An asparagine on one strand of the target stood at the heart of this site, ringed by nanobody side chains, with a patch of exposed hydrophobic residues beside it. The target was replication protein RepA from a Candidatus Woesearchaeota archaeon, possibly just one domain of it. The structures and binding effects described here all came from computation, with no measurement behind them.

Target sequence: MPEMQTSMEAVRLNPLIPAYKEKFIKDIKKEDIKLAVSGIIVSKDNGKIVIDDTTGNIPVEIETELEMNKFVRVFGVLIPYDDGFEVQGHIIQDLSELDIEKYMKVKALLQ

Starting nanobody, numbered sequentially along the chain: EVQLVESGGGLVQAGGSLRLSCVASGIIIDDHSIAWYRQPPGNERDWVATIGGDNTHYADSVKGRFTVSRDNAKNTLYLQMNSLEPEDTATYYCWDFRNRIWGQGTLVTVSS

Predicted starting complex, target first:
Amino acid sequence: MPEMQTSMEAVRLNPLIPAYKEKFIKDIKKEDIKLAVSGIIVSKDNGKIVIDDTTGNIPVEIETELEMNKFVRVFGVLIPYDDGFEVQGHIIQDLSELDIEKYMKVKALLQ
Amino acid sequence: EVQLVESGGGLVQAGGSLRLSCVASGIIIDDHSIAWYRQPPGNERDWVATIGGDNTHYADSVKGRFTVSRDNAKNTLYLQMNSLEPEDTATYYCWDFRNRIWGQGTLVTVSS
């Protein structure tokens, strides 16, 4: 059974359908397929953004109205390359109203 | 405390070059995504370029003319500006995305 979260925001797990796996960018591996990453948008150019989660940064292919400096969570599919990773983003959430430090601490505890 | 201090601004003729520096303290600059922004007189701050890890990104208006780099031994970010135009006249700022901190800025004036 997934561990229940007792903080301000619970991590959802769906045991009947494979869920997106929440990851820090430093922990992404070639075997990851569906994942979620959270970070600050540090660059935005023509259908791509780059997010930085303090452990690394990663390009995300996604069209969004969200601007640089927003703290976001992106759900998508990992695209591995010989020299790195990219995410084909499907869903992006603006989490800028959250306490980012507390959010990242809870995420670290659930890993 | 975290500080970013920009320097290297000045008066330069159109077509000229200038290199700006952003010296960081209280952080290790290589571990952060840092951007250059600029504020033209009477206007809002505009994003210029970002460096994070080995990745660099540029606004369309500066691509091919500006290059961002860093010297980790000096904990310093650079902005090399070539082929300067009067429209590049602005106060240039560093921004640390993680700490959400600006430097004090350095003024660049490009004359015709």
């Amino acid at each position: 059974m997934p561990e229940m979260q007792t903080s301000m925001e619970a991590v959802r797990l769906n045991p009947l359908i494979p869920a997106y796996k929440e990851k820090f960018i430093k922990d992404i591996k070639k075997e990851d397929i569906k994942l979620a990453v959270s970070g600050i948008i540090v660059s935005k150019d023509n259908g791509k953004i780059v997010i930085d989660d303090t452990t690394g940064n990663i390009p995300v292919e996604i069209e969004t109205e969200l601007e640089m400096n927003k703290f976001v969570r992106v759900f998508g599919v990992l695209i591995p390359y010989d020299d790195g990773f990219e995410v084909q983003g499907h869903i992006i959430q603006d989490l800028s109203e959250l306490d980012i430090e507390k959010y990242m601490k809870v995420k670290a505890l659930l890993q | 405390e975290v500080q970013l201090v920009e320097s290297g601004g000045g008066l330069v003729q159109a077509g000229g070059s200038l290199r700006l520096s952003c010296v960081a303290s209280g952080i290790i600059i290589d571990d952060h995504s840092i951007a250059w922004y600029r504020q033209p007189p009477g206007n809002e701050r505009d994003w210029v370029a970002t460096i994070g890890g080995d990745n660099t990104h540029y606004a369309d208006s500066v691509k091919g003319r500006f290059t961002v780099s860093r010297d980790n031994a000096k904990n310093t970010l650079y902005l090399q500006m070539n082929s300067l135009e009067p429209e590049d006249t602005a106060t240039y700022y560093c921004w640390d995305f993680r700490n959400r901190i600006w430097g004090q800025g350095t003024l660049v004036t490009v004359s015709s």

That asparagine, the target's N69, was hydrogen-bonded to the nanobody's framework Y37 and to W95 and R100 of CDR3. The hydrophobic patch included the target's I40, V42 and M68, and the binder's CDR2 lay along the target's S43, V50 and N57.

The first round tried W95M in CDR3, where the tryptophan both rested on the target's N69 and hydrogen-bonded to it. Predicted affinity fell, and the variant could not be placed reliably on the target. Methionine has neither a flat ring nor an NH donor, so it probably served the asparagine poorly on both counts.

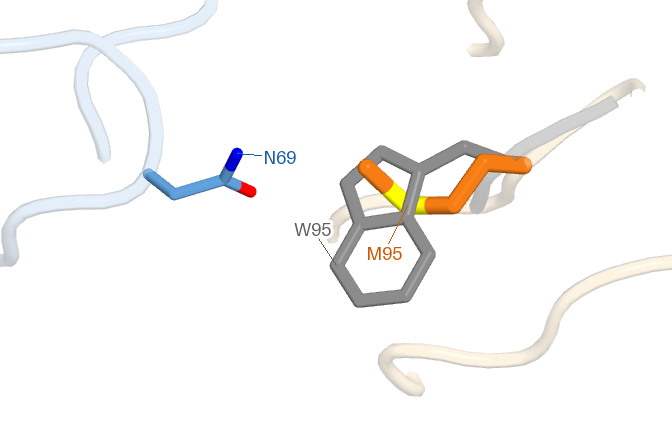
W95M laid onto the earlier design's pose beside target N69, with the old side chain in gray, the new one in orange and target residues in blue. Throughout, dashed lines are the polar contacts of just the one model drawn; the text follows the consensus of the predictions, so the two can differ.

Round two made F97Q, also in CDR3, replacing a ring that lay against the target's I40, V42, M68 and N69. This lowered predicted affinity and left the binding mode uncertain. A polar amide was presumably a poor cover for so greasy a surface.

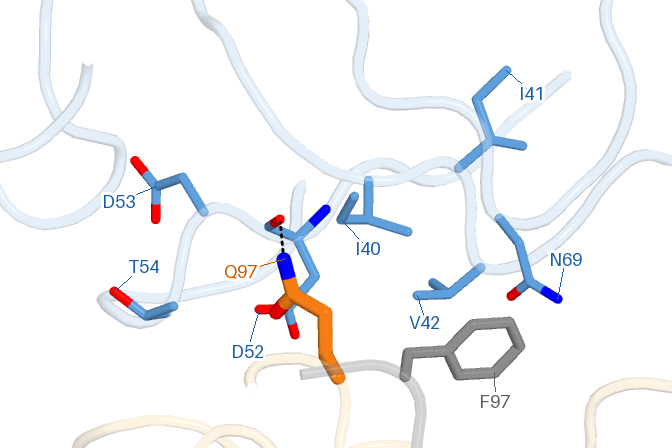
F97Q with target I40, V42, T54 and N69.

Round three paired F97L, at the same patch, with I34M, at a CDR1 residue that had no lasting contact with the target. Predicted affinity dropped, and no dependable complex emerged. Leucine may have covered the patch less well, though this pair alone could not show which mutation was responsible.

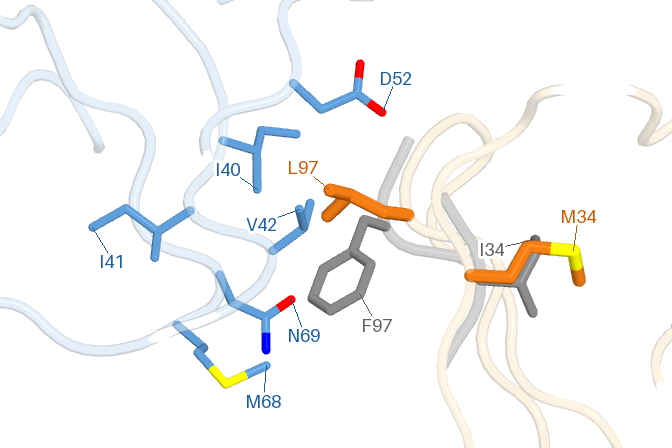
F97L and I34M on the earlier pose, with target I40, V42, M68 and N69.

In round four, H57Y changed a CDR2 histidine that sat against the target's S43 and V50. Predicted affinity rose, making this the best design so far, and the following rounds built on it. The tyrosine kept both contacts and added a hydrogen bond to the target's N57. Its longer reach likely let it find a polar partner while its ring still covered the valine.

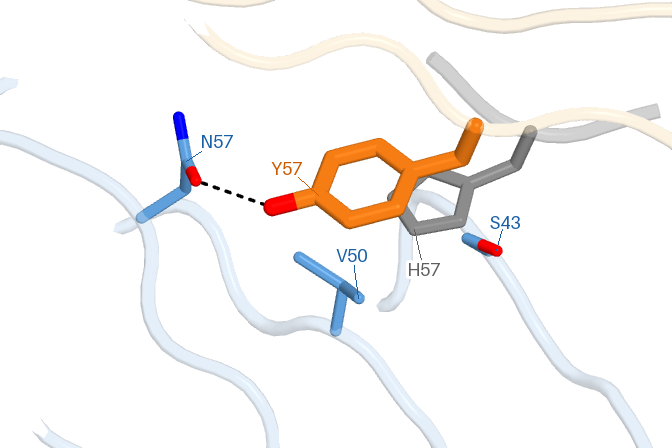
H57Y with target S43, V50 and N57.

Next came R98G, removing the CDR3 side chain that leaned on T54 in a target loop. There was a steep fall in predicted affinity, with no trustworthy pose. Glycine would have given up that packing, and may also have loosened the loop that presented the binder's F97.

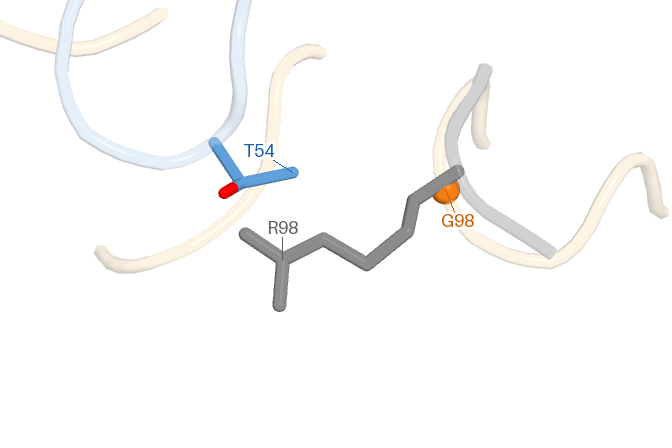
R98G on the earlier pose, near target T54.

Round six returned to the tryptophan on the target's N69 with W95L. Predicted affinity fell sharply, and the nanobody found no settled position. Leucine, like methionine, is hydrophobic but cannot donate a hydrogen bond, which suggested that a greasy side chain was not enough here.

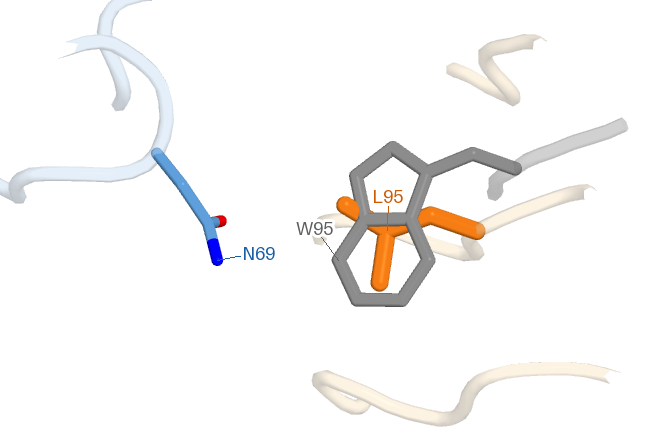
W95L beside target N69.

D31S, in round seven, altered a CDR1 aspartate that had no steady partner on the target. Predicted affinity was essentially unchanged, and the mutation was not kept. The serine stayed clear of the target too, so the lost charge apparently mattered little.

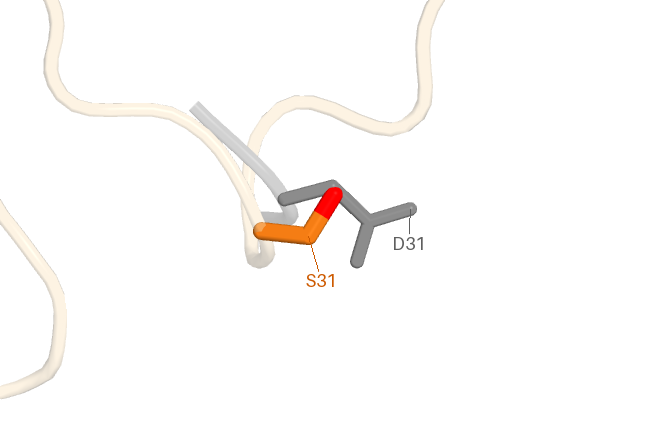
D31S, with no target residue close enough to be drawn.

Round eight tested F97L alone, against the target's I40, V42, M68 and N69. Predicted affinity plunged, and the pose became unreliable. Leucine was therefore damaging without any help from I34M. It is smaller than phenylalanine and branched, and probably could not span the same surface.

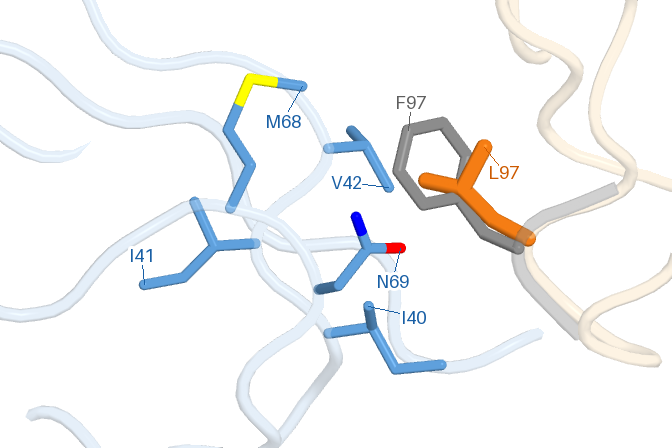
F97L on the earlier pose, with target I40, V42, M68 and N69.

Round nine combined F97L with S33G. Besides the ring on the hydrophobic patch, this removed a CDR1 serine that touched the target's V42 and D52 and hydrogen-bonded to the aspartate. Again predicted affinity fell a long way, with no convincing complex. Since F97L had done as much alone, the serine's worth remained unknown.

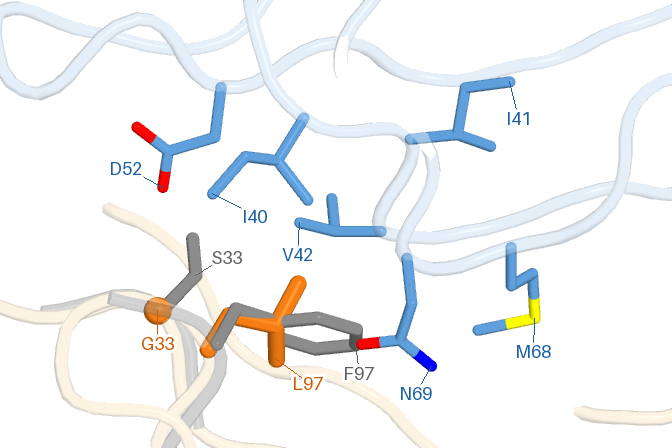
F97L and S33G on the earlier pose, with target I40, V42, D52 and N69.

In round ten, Y57R replaced the tyrosine that lay on the target's S43 and V50 and bonded to its N57. The fall in predicted affinity was large, and the variant's placement was unresolved. Arginine can form hydrogen bonds, but a flexible, charged chain may have been ill suited to lying over a valine.

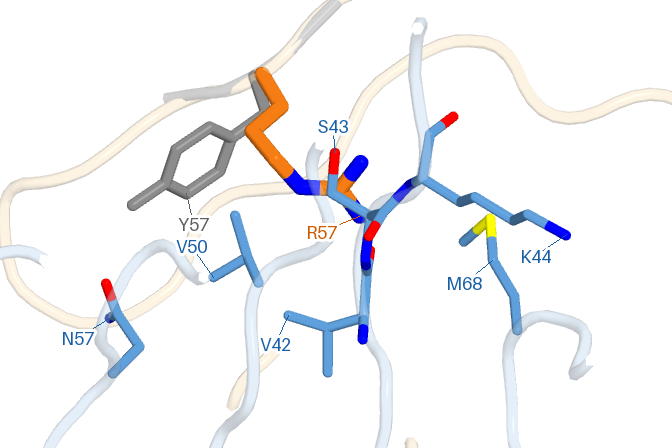
Y57R on the earlier pose, with target S43, K44, V50 and N57.

Round eleven exchanged that same tyrosine through Y57N and added R98K at the arginine resting on the target's T54. Predicted affinity dropped heavily, and no clear binding mode remained. Asparagine would offer the target's V50 little nonpolar surface, and lysine keeps arginine's charge without its flat guanidinium group. Either could have contributed.

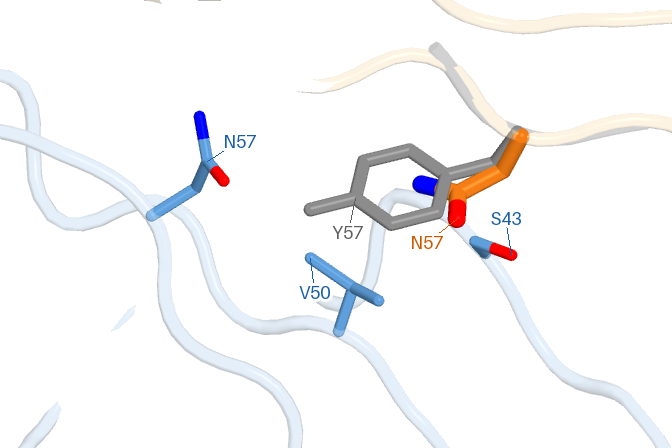
Y57N on the earlier pose, with target S43, V50 and N57.

F97I, in round twelve, put another side chain in place of the ring over the target's I40, V42, M68 and N69. It brought a large fall in predicted affinity and a doubtful pose. Isoleucine is amply hydrophobic, so, as with leucine, the trouble seemed to be size and shape.

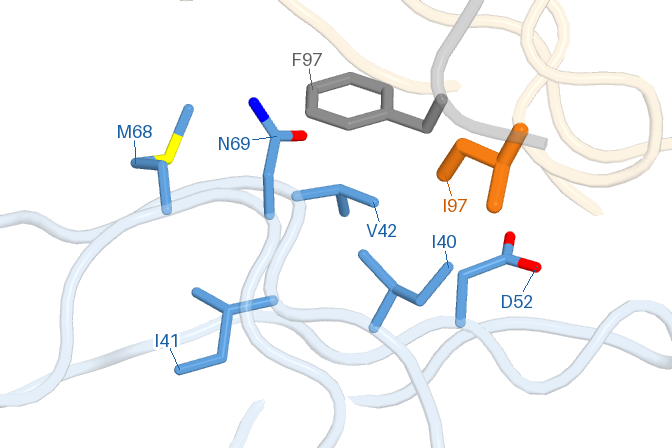
F97I with target I40, V42, M68 and N69.

Round thirteen joined F97M, on that patch, to N55R, at a CDR2 asparagine hydrogen-bonded to the target's N57. Predicted affinity fell far below that of the best design so far, and the complex was poorly defined. The earlier substitutions made loss of the phenylalanine the natural suspect, but the arginine's share could not be separated.

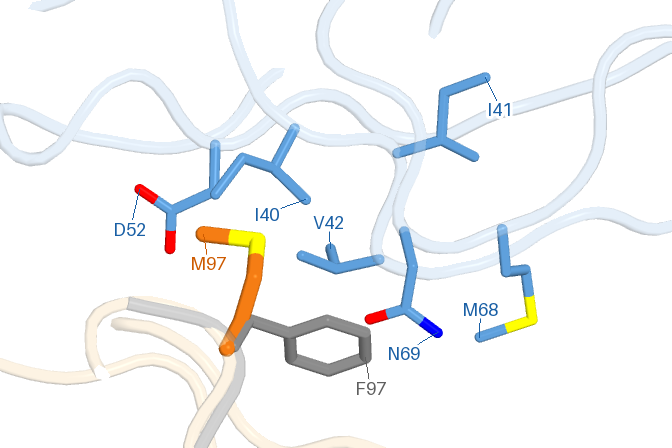
F97M on the earlier pose, with target I40, V42, M68 and N69.

Round fourteen changed only that asparagine, the binder's partner for target N57, through N55A. Predicted affinity held about level, so the asparagine stayed. The alanine merely grazed the target's N57, and the hydrogen bond was gone. That bond seemed to be worth little, perhaps because water could stand in for it.

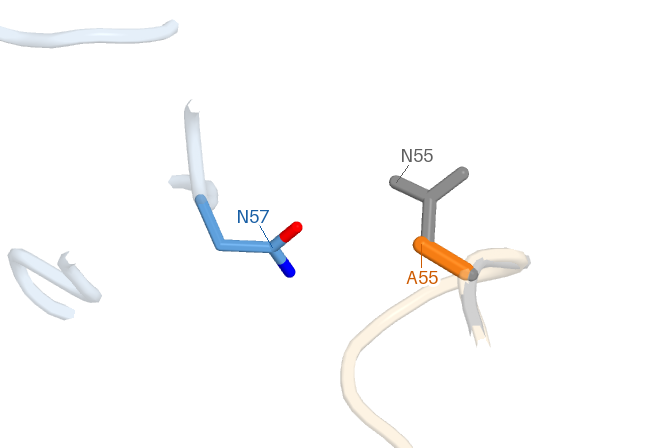
N55A beside target N57.

In round fifteen, G52D added a side chain to a CDR2 glycine whose backbone hydrogen-bonded to the target's N57. Predicted affinity sank steeply, and the variant could not be positioned with any certainty. A carboxylate here would have faced the target's nonpolar V42 and lain near the target's own D52, both plausibly unfavorable.

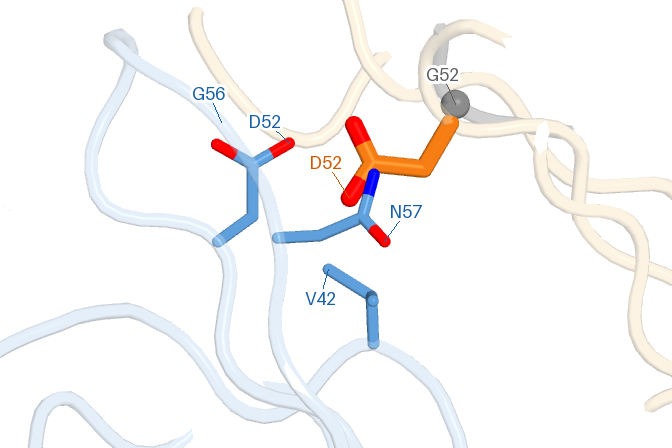
G52D on the earlier pose, with target V42, D52 and N57.

G52M followed in round sixteen, at the same glycine beside the target's N57. This too sent predicted affinity far down, without a credible pose. Charge could not explain it this time. Methionine may have fitted badly next to the binder's Y57, but there were no reliable contacts to confirm that.

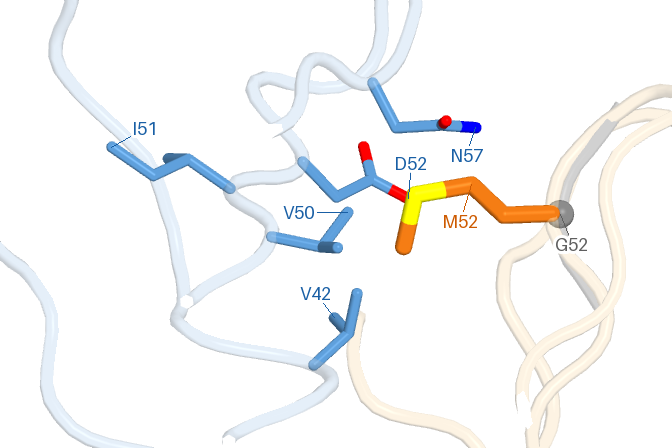
G52M on the earlier pose, with target V42, V50, D52 and N57.

Round seventeen made G53I, at a CDR2 glycine that only brushed the target's N57, together with Y57H, at the tyrosine on the target's S43, V50 and N57. Predicted affinity fell markedly, and the pose was no longer dependable. Restoring histidine would have undone the earlier gain, but the starting design had held its place with that residue, so the bulky isoleucine probably did further harm.

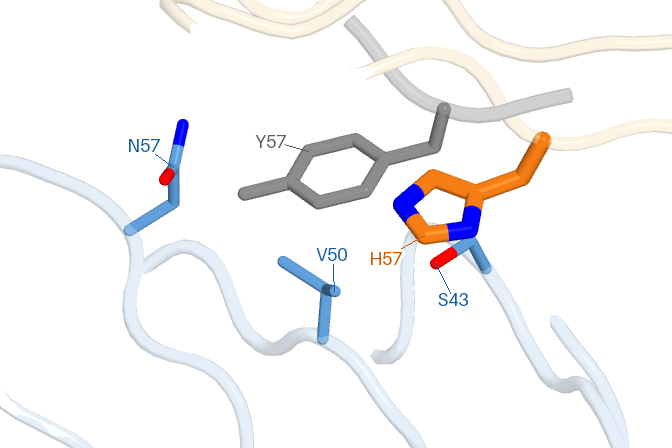
Y57H with target S43, V50 and N57.

Round eighteen combined G52Y and Y57V, changing both the glycine whose backbone bonded to the target's N57 and the tyrosine that covered the target's S43 and V50. Predicted affinity rose substantially, and the pair was carried forward as the best design so far. The new Y52 packed against the target's V42, V50 and N57, while the binder's V57 scarcely reached S43. The hydrogen bonds to target N57 disappeared, including the one from the binder's N55. So did a salt bridge from framework K63 to the target's D45, along with a like-charge approach of framework D60 to that residue.

In effect the aromatic ring had moved along CDR2 to where it could cover both target valines, and this packing may have outweighed the lost polar contacts. The smaller residue at binder position 57 may have made room for it, room that aspartate and methionine never had. Neither mutation was tested alone, so the credit belonged to the pair.

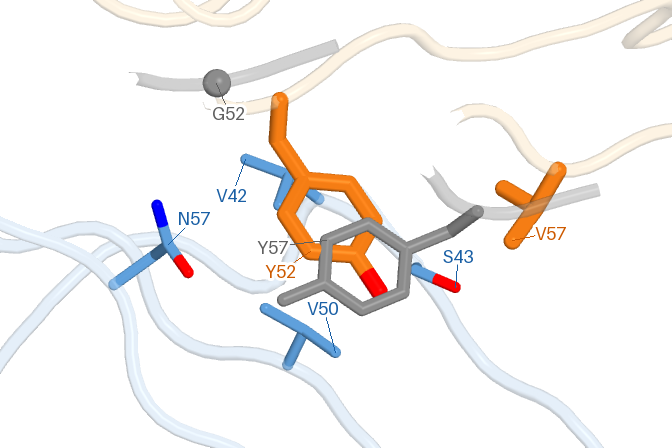
G52Y and Y57V with target V42, S43, V50 and N57.

Round nineteen tried F97Y and R98F in CDR3, where the phenylalanine now touched the target's I40, V42 and N69 and the arginine lay on T54. Predicted affinity fell by a wide margin. Yet Y97 kept the same partners, F98 touched both T54 and the target's helical I100, and the binder's R100 also reached I100. The contacts did not explain the loss. Burying a hydroxyl or removing the arginine's charge might have been costly, but the two were not separated.

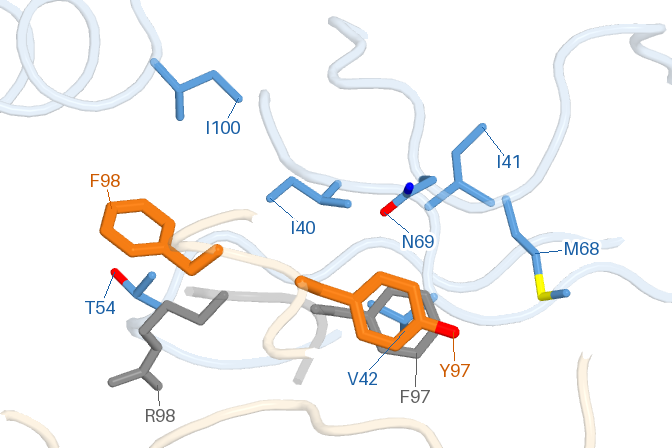
F97Y and R98F with target I40, V42, T54, N69 and I100.

The best design overall came from round eighteen. It differed from the start by G52Y and H57V, the latter by way of tyrosine, and had a confidently modelled interface and much higher predicted affinity.

Final sequence: EVQLVESGGGLVQAGGSLRLSCVASGIIIDDHSIAWYRQPPGNERDWVATIYGDNTVYADSVKGRFTVSRDNAKNTLYLQMNSLEPEDTATYYCWDFRNRIWGQGTLVTVSS

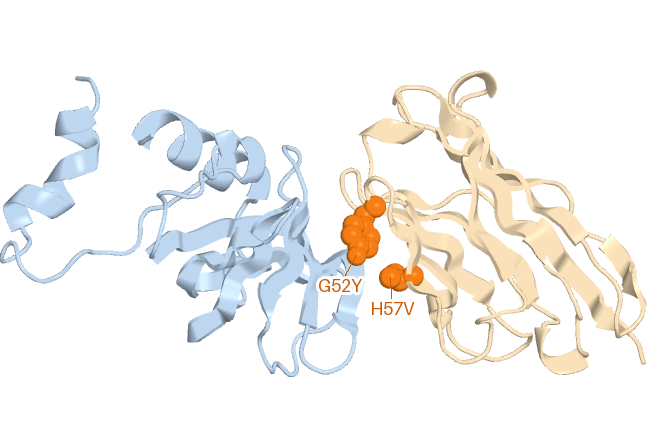
The final complex, with the target pale blue, the binder pale orange and side chains that differ from the start as orange spheres.

For this target, the predictions favored aromatic rings laid across the exposed strands. They favored phenylalanine at binder position 97 over the target's I40 and V42, and tryptophan at 95, able both to pack on the target's N69 and to hydrogen-bond to it. In CDR2, the preferred arrangement was tyrosine at 52, covering the target's V42 and V50, together with valine at 57. Arginine at 98, against the target's T54, was never improved upon.

Around these, the binder's Y37 and R100 bonded to target N69, S33 to target D52 and T50 to the backbone of target V42, while W47 rested on target M68. None was mutated alone, so their individual value was unknown. The binder's D31 and N55 each tolerated a smaller residue, and the salt bridge to target D45 appeared dispensable.

The predictions argued against aliphatic side chains at binder position 95, aliphatic or polar ones at 97, glycine at 98 and arginine at 57, and against aspartate or methionine at 52 while tyrosine occupied 57. Extra contacts did not guarantee a predicted gain, and neighboring CDR2 positions seemed best varied together.